Client: The target is a tetratricopeptide repeat protein from Nitrospira sp.: MTIKNGDAPDNISCVNRLTIQDCLERLRQLTDTLALCPTDIITRCELAALLERLGQHEEALANWNAALSSQPNNLMAREGSARCRQWMGRSLQFPS

The starting nanobody, numbered sequentially, is: QVQLQESGGGLVQAGGSLRLSCAASGTISNALLMGWYRQAPGKERELVASILGRSITDYADSVKGRFTISRDNAKNTVYLQMNSLKPEDTAVYYCAVLLRVLDLRRPGGWYWGQGTQVTVSS

A model of the two together, with the target as the first chain:
Amino acid sequence: MTIKNGDAPDNISCVNRLTIQDCLERLRQLTDTLALCPTDIITRCELAALLERLGQHEEALANWNAALSSQPNNLMAREGSARCRQWMGRSLQFPS
Amino acid sequence: QVQLQESGGGLVQAGGSLRLSCAASGTISNALLMGWYRQAPGKERELVASILGRSITDYADSVKGRFTISRDNAKNTVYLQMNSLKPEDTAVYYCAVLLRVLDLRRPGGWYWGQGTQVTVSS
């Protein structure tokens, strides 16, 4: 199957390695759920936490803040938002 | 929005080495996924090596121990060091980038280079 510009590759899962394949599959599952149920706080926080573990702090922050838009007193999302803001401050001082 | 340009391909004898470079016109230092794919004539495009997030790497079984993916965020460039090349490595090699998880669900969310030919003679 020829892959055109902009399309997802058909064979991305052909290697039997758990870390990347598992993470991409989980990321797709979480985003599919949120497309149907954008205010699912549990799913939103799981996506934010996974992105944070992967070092995607900007996208993680956006998802922690989306959880706070739905549930402003959610302690996990408040803590996640604070961690991501702190990390992004350090990253700006020490470019990767 | 991001354009990818591969370089470093060419003709090399078996056992030799090449280093592919993928220079990006936009910032890819925080990309969710960066990788190298290859497509031999009459074959499907296959993943060769990838970086997920900041540092998680994986390789196709056929290239483990011979190929190394790396990146230089200051130069906005992803590399593939290819050692101990075999005729079976002959293919067009493509750089691919997925910037954000939001883009996973979009048909046009992946950025691809035009490819660079690698030919390994026996």
């Amino acid at each position: 199957m020829t892959i055109k510009n902009g399309d997802a590759p058909d064979n991305i899962s052909c290697v039997n390695r758990l870390t990347i394949q598992d993470c991409l599959e989980r990321l797709r599952q979480l985003t599919d759920t949120l497309a149907l149920c954008p205010t699912d706080i549990i799913t939103r926080c799981e996506l934010a936490a996974l992105l944070e573990r992967l070092g995607q702090h900007e996208e993680a922050l956006a998802n922690w803040n989306a959880a706070l838009s739905s549930q402003p007193n959610n302690l996990m999302a408040r803590e996640g938002s604070a961690r991501c803001r702190q990390w992004m401050g350090r990253s700006l001082q020490f470019p990767s | 929005q991001v354009q990818l340009q591969e370089s470093g391909g060419g003709l090399v004898q078996a056992g030799g080495s090449l280093r592919l470079s993928c220079a990006a016109s936009g910032t890819i230092s925080n990309a969710l996924l960066m990788g190298w794919y290859r497509q031999a004539p009459g074959k499907e495009r296959e993943l060769v090596a990838s970086i997920l997030g900041r540092s998680i790497t994986d390789y196709a079984d056929s290239v483990k121990g011979r190929f190394t993916i790396s990146r230089d965020n200051a130069k906005n460039t992803v590399y593939l060091q290819m050692n101990s090349l075999k005729p079976e490595d002959t293919a067009v090699y493509y750089c691919a980038v997925l910037l954000r998880v939001l883009d996973l669900r979009r048909p046009g969310g992946w950025y691809w280079g035009q490819g660079t030919q690698v030919t390994v003679s026996s």

Consultant: None of these binders has been made or tested; their structures and binding effects are all predictions.

Client: The first round is L32T, in the binder's CDR1. Does predicted binding go up, go down or stay flat?

Consultant: Down, by a lot. In the parent, meaning the best design so far, L32 rests against target L27 and Q56. The threonine variant has no reliable pose. A shorter, more polar side chain may fill that space poorly.

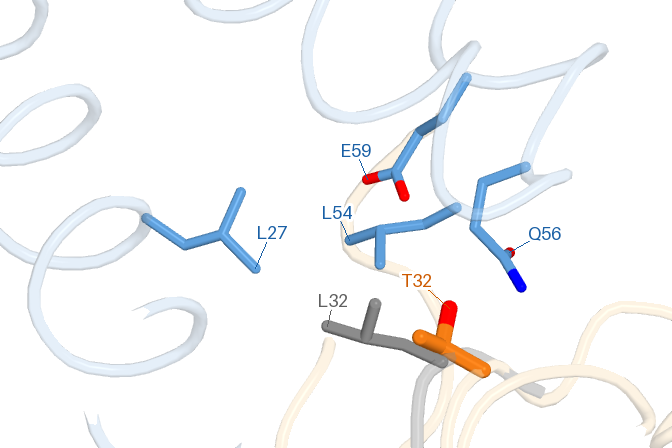
L32T overlaid on the parent's pose, with the old side chain gray, the new one orange, and target L27, L54, Q56 and E59 blue. Here and below, any dashes link polar atoms that lie close in one sampled model; the text follows the consensus of the predictions, so the two can differ.

Client: Is the variant with V101N and G109N, both in CDR3, a stronger binder than the parent?

Consultant: No, it is predicted to be weaker. V101 sits among target L27, L47 and L51 and makes a backbone hydrogen bond to target E59, while G109 only grazes target G6. No dependable pose emerges. A polar amide probably suits that leucine cluster badly, but the two substitutions cannot be separated.

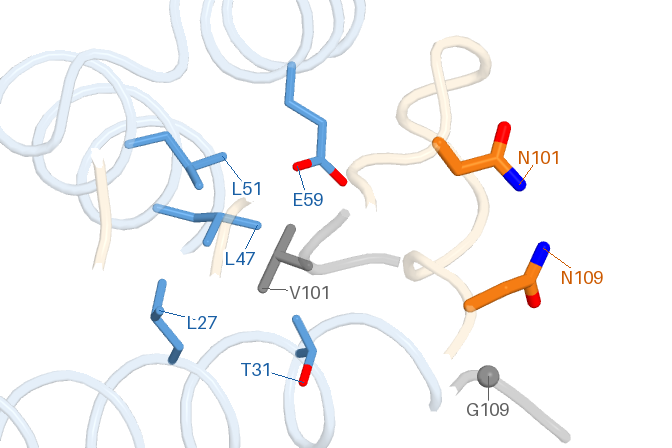
V101N and G109N overlaid on the parent's pose, with target L27, T31, L47, L51 and E59.

Client: Does L32M, with I56V in CDR2, bring about stronger binding?

Consultant: No, modelled binding weakens sharply. The pair alters both the leucine against target L27 and Q56 and the isoleucine against target T19 and I20. Poorer packing at either site is plausible, though there is no trustworthy pose to show it.

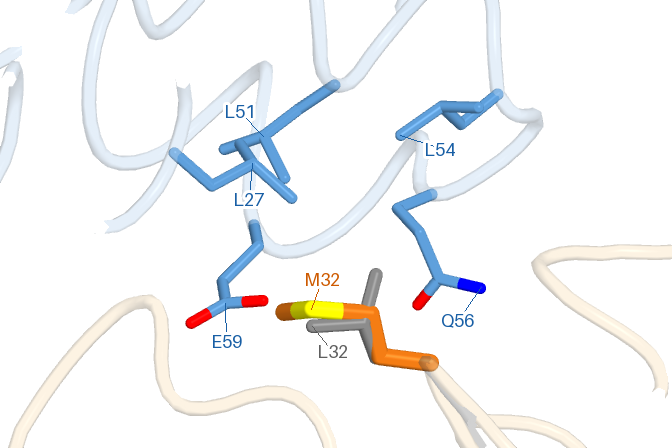
L32M overlaid on the parent's pose, near target L27, L51, L54, Q56 and E59.

Client: Where does R100L, in CDR3, stand relative to the parent?

Consultant: Far behind in predicted binding. R100 lies against target E59, and the variant cannot be placed with confidence. My inference is that a purely hydrophobic side chain is a poor neighbor for that carboxylate.

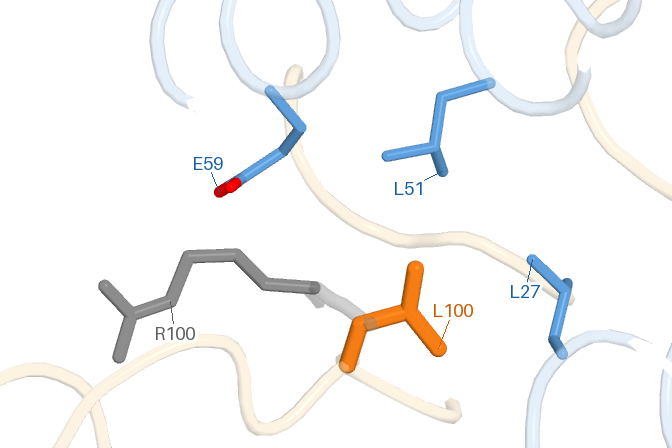
R100L with target L27, L51 and E59.

Client: Might L33W, in CDR1, be expected to bind more poorly?

Consultant: Yes, poorer binding is expected. L33 just brushes target I12 and L24. Tryptophan packs against that L24, but the binder adopts a different pose, suggesting that the large ring does not fit the original arrangement.

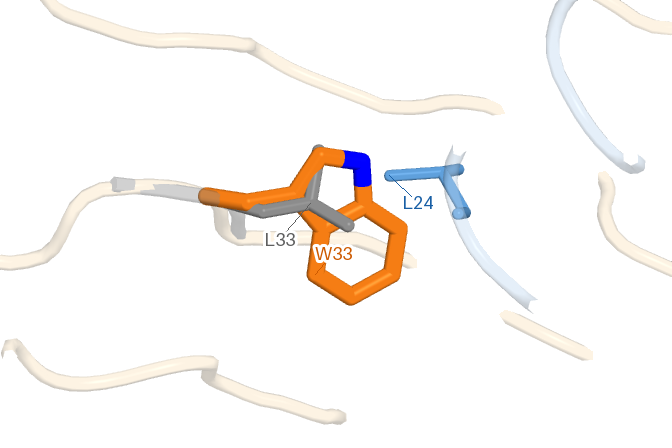
L33W beside target L24, with the parent overlaid on the new pose.

Client: Up, down or flat for L99V, in CDR3?

Consultant: Down, in the prediction. L99 makes only glancing contact with target Q56; valine keeps no consistent contact, and the pose changes. So small a contact hardly explains the loss, and the leucine may instead support the loop's shape.

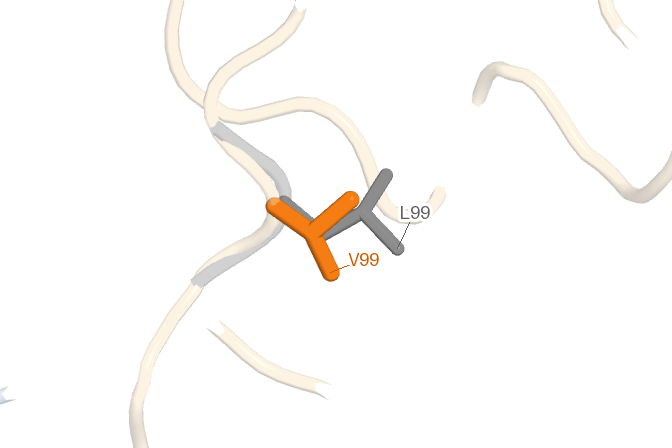
L99V with the parent overlaid on the new pose and no target residue near enough to draw.

Client: Do D58S in CDR2 and G108L in CDR3 make a stronger binder?

Consultant: No, a weaker one is predicted. Serine still touches target I20, as the aspartate does. G108 has a backbone-to-backbone hydrogen bond with target G6, whereas leucine lies against target T31 in a different pose. Losing glycine's flexibility could matter, but neither substitution is isolated.

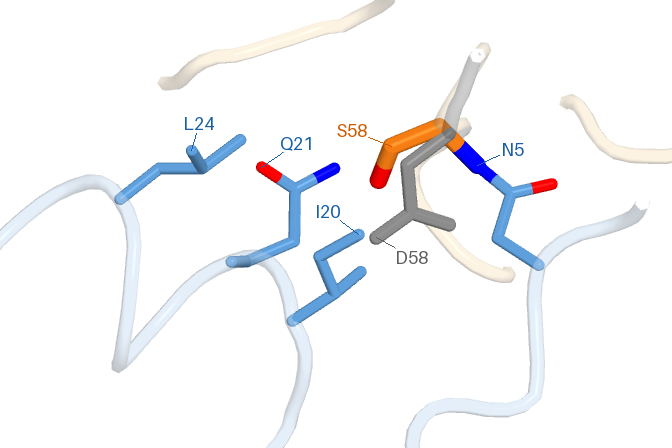
D58S near target N5, I20, Q21 and L24, with the parent overlaid on the new pose.

Client: Does S55R, in CDR2, bring about stronger binding?

Consultant: Yes, stronger binding is predicted, and this becomes the parent. S55 has no persistent contact, while arginine packs against target L54 and forms a backbone-to-backbone hydrogen bond with it. The pose shifts, bringing binder I56 onto that leucine too, and the backbone bonds from binder A31 to target Q56 and binder L102 to target E59 disappear. The closer fit of CDR2 appears to outweigh those losses.

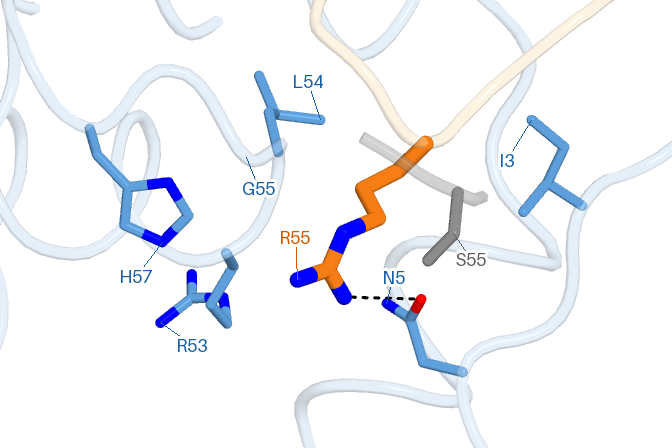
S55R with target I3, N5, R53, L54, G55 and H57.

Client: Where does I56M, with W110Y in CDR3, stand against this parent?

Consultant: Ahead in predicted binding, so both carry forward. I56 touches target I20 and L54; methionine keeps these and adds target T19 and C23. Binder L33 also settles against target L24. Position 110 has no regular contact in either this parent or the variant. The longer, flexible methionine is the likelier contributor, though that remains an inference.

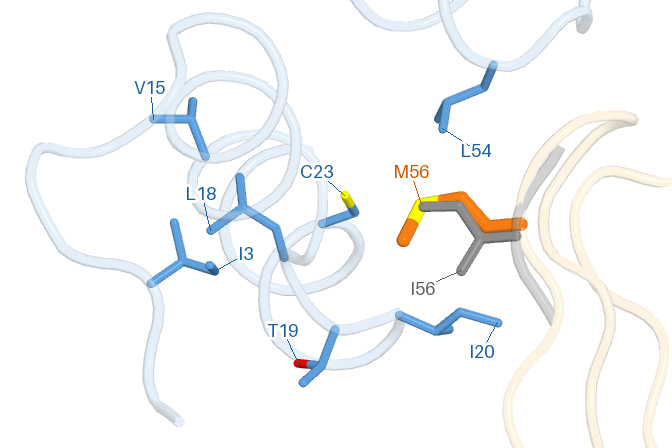
I56M with target I3, V15, L18, T19, I20, C23 and L54.

Client: Might D103S, in CDR3, bind more poorly?

Consultant: Yes, poorer binding is expected. Neither residue holds a contact with the target, yet binder R55 loses its backbone bond to target L54. The effect seems indirect, and the local contacts do not explain it.

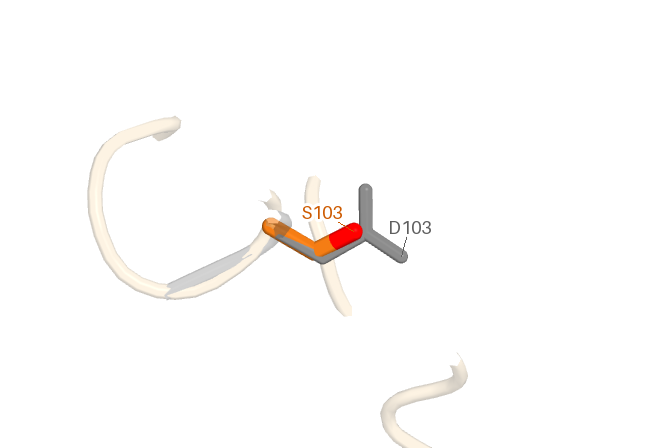
D103S, with no target residue near enough to draw.

Client: Up, down or flat when R54H, in CDR2, accompanies D103S?

Consultant: Down, and the predicted drop is large. Binder R54 shares a backbone hydrogen bond with target L54 and lies against target G55 and W87. In the variant's different pose, histidine merely skims target Q56, and S103 skims target P38 and R44. D103S is unfavorable alone, and R54H seems to add to the cost.

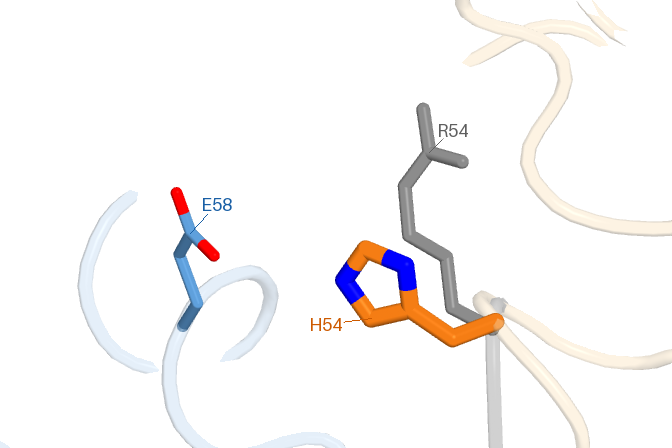
R54H near target E58, with the parent overlaid on the new pose.

Client: Is R54H alone a stronger binder than the parent?

Consultant: No, it is computed to be weaker. Histidine keeps the backbone bond to target L54 and the contact with G55, and adds a hydrogen bond to target Q56. However, it loses target W87, and binder R55 loses its own bond to target L54. Arginine's reach may be worth more than the new bond.

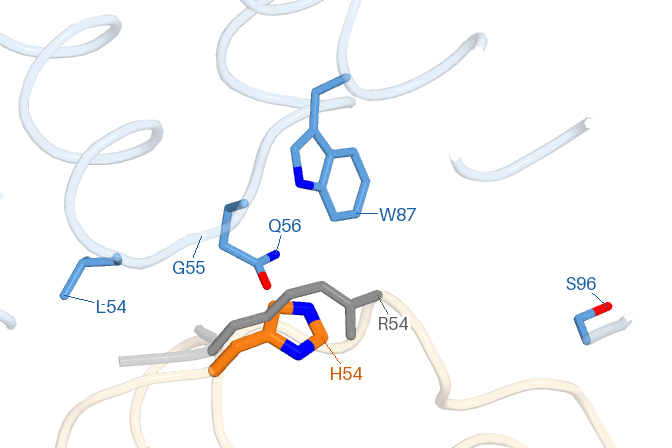
R54H with target L54, G55, Q56, W87 and S96.

Client: Does L32I, with L52I in CDR2, strengthen binding?

Consultant: No, predicted binding weakens greatly. I32 still meets target L27 and Q56, while I52 keeps target I20 and L54 and trades C23 for L24. Binder A31 even regains its bond to target Q56. These contacts do not account for such a loss. Branching closer to the backbone may strain the fit at either position.

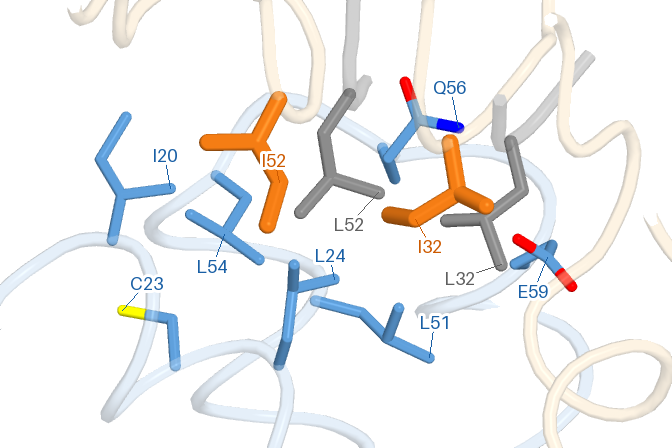
L32I and L52I with target I20, C23, L24, L51, L54, Q56 and E59.

Client: Where does S50G, in CDR2, stand relative to the parent?

Consultant: Ahead in modelled binding, and it is kept. Serine and glycine both only graze target I20, so the differences lie elsewhere. Binder framework L47 now packs against that I20, binder D58 hydrogen-bonds to its backbone, and binder L104 reaches target R28, while binder L33 leaves target L24. Removing the side chain may let its neighbors settle closer.

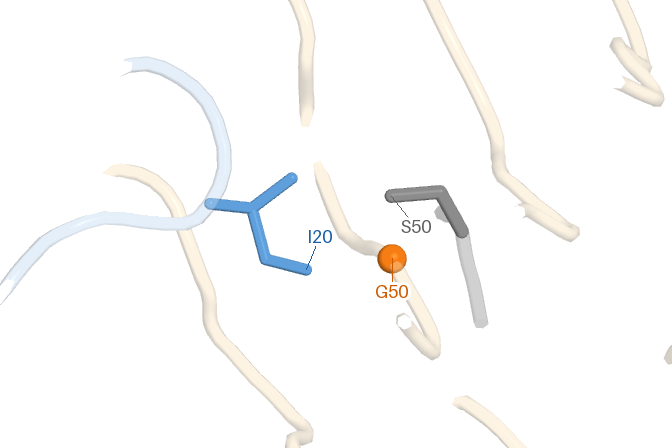
S50G beside target I20.

Client: Might R100S be expected to bind more poorly?

Consultant: No, predicted binding is similar, and the parent stays. Serine replaces arginine's packing against target E59 with a hydrogen bond, while binder L102 loses contact with target T31. A positive charge appears unnecessary here.

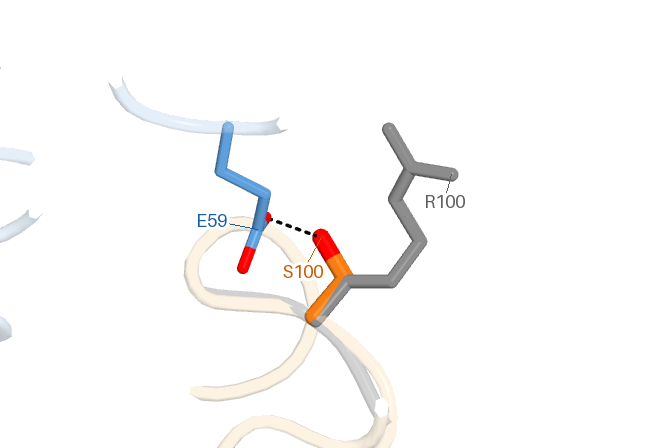
R100S beside target E59.

Client: Up, down or flat for R100H?

Consultant: Flat, by prediction, so arginine remains. Histidine scarcely reaches target E59. Together with serine and leucine, this suggests that polarity matters more here than close packing, although the leucine result comes from an earlier parent.

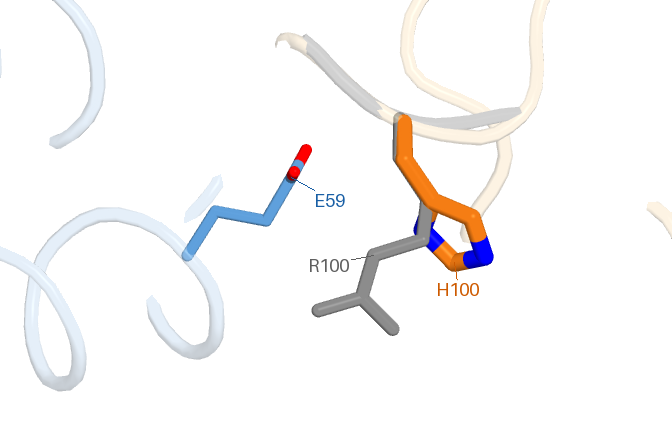
R100H beside target E59.

Client: Which design is best overall?

Consultant: The one carrying S50G, S55R, I56M and W110Y: QVQLQESGGGLVQAGGSLRLSCAASGTISNALLMGWYRQAPGKERELVAGILGRRMTDYADSVKGRFTISRDNAKNTVYLQMNSLKPEDTAVYYCAVLLRVLDLRRPGGYYWGQGTQVTVSS

It is predicted to bind far better than the start, and its interface is modelled with confidence.

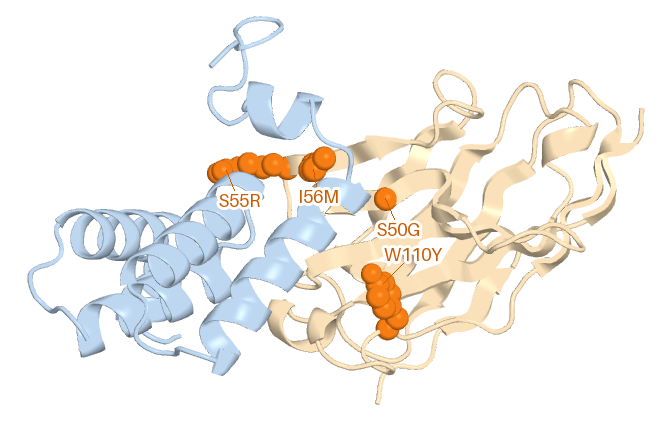
The final complex, with the target pale blue, the binder pale orange and side chains that differ from the start as orange spheres.

Client: What does this target want from a binder?

Consultant: The predictions favor hydrophobic cover for the target's helical I20, C23, L24, L27, L51 and L54. On the binder, that means leucines at 32, 47, 52 and 104, valine at 101 and probably methionine at 56, with glycine at 50 apparently leaving room.

They also favor arginines at binder 54 and 55, both backbone-bonded to target L54, with R54 reaching target W87 and forming a salt bridge with target E58. Other polar links join binder N30 to target Q56, binder D58 to the backbone of target I20, and binder R105 to target D32. Binder position 100 accepts arginine, serine or histidine.

The single substitutions to avoid are L32T, L33W, R54H, L99V, R100L and D103S. Methionine or isoleucine at 32, isoleucine at 52, asparagine at 101 and leucine at 108 are also suspect, though each is seen only in a pair.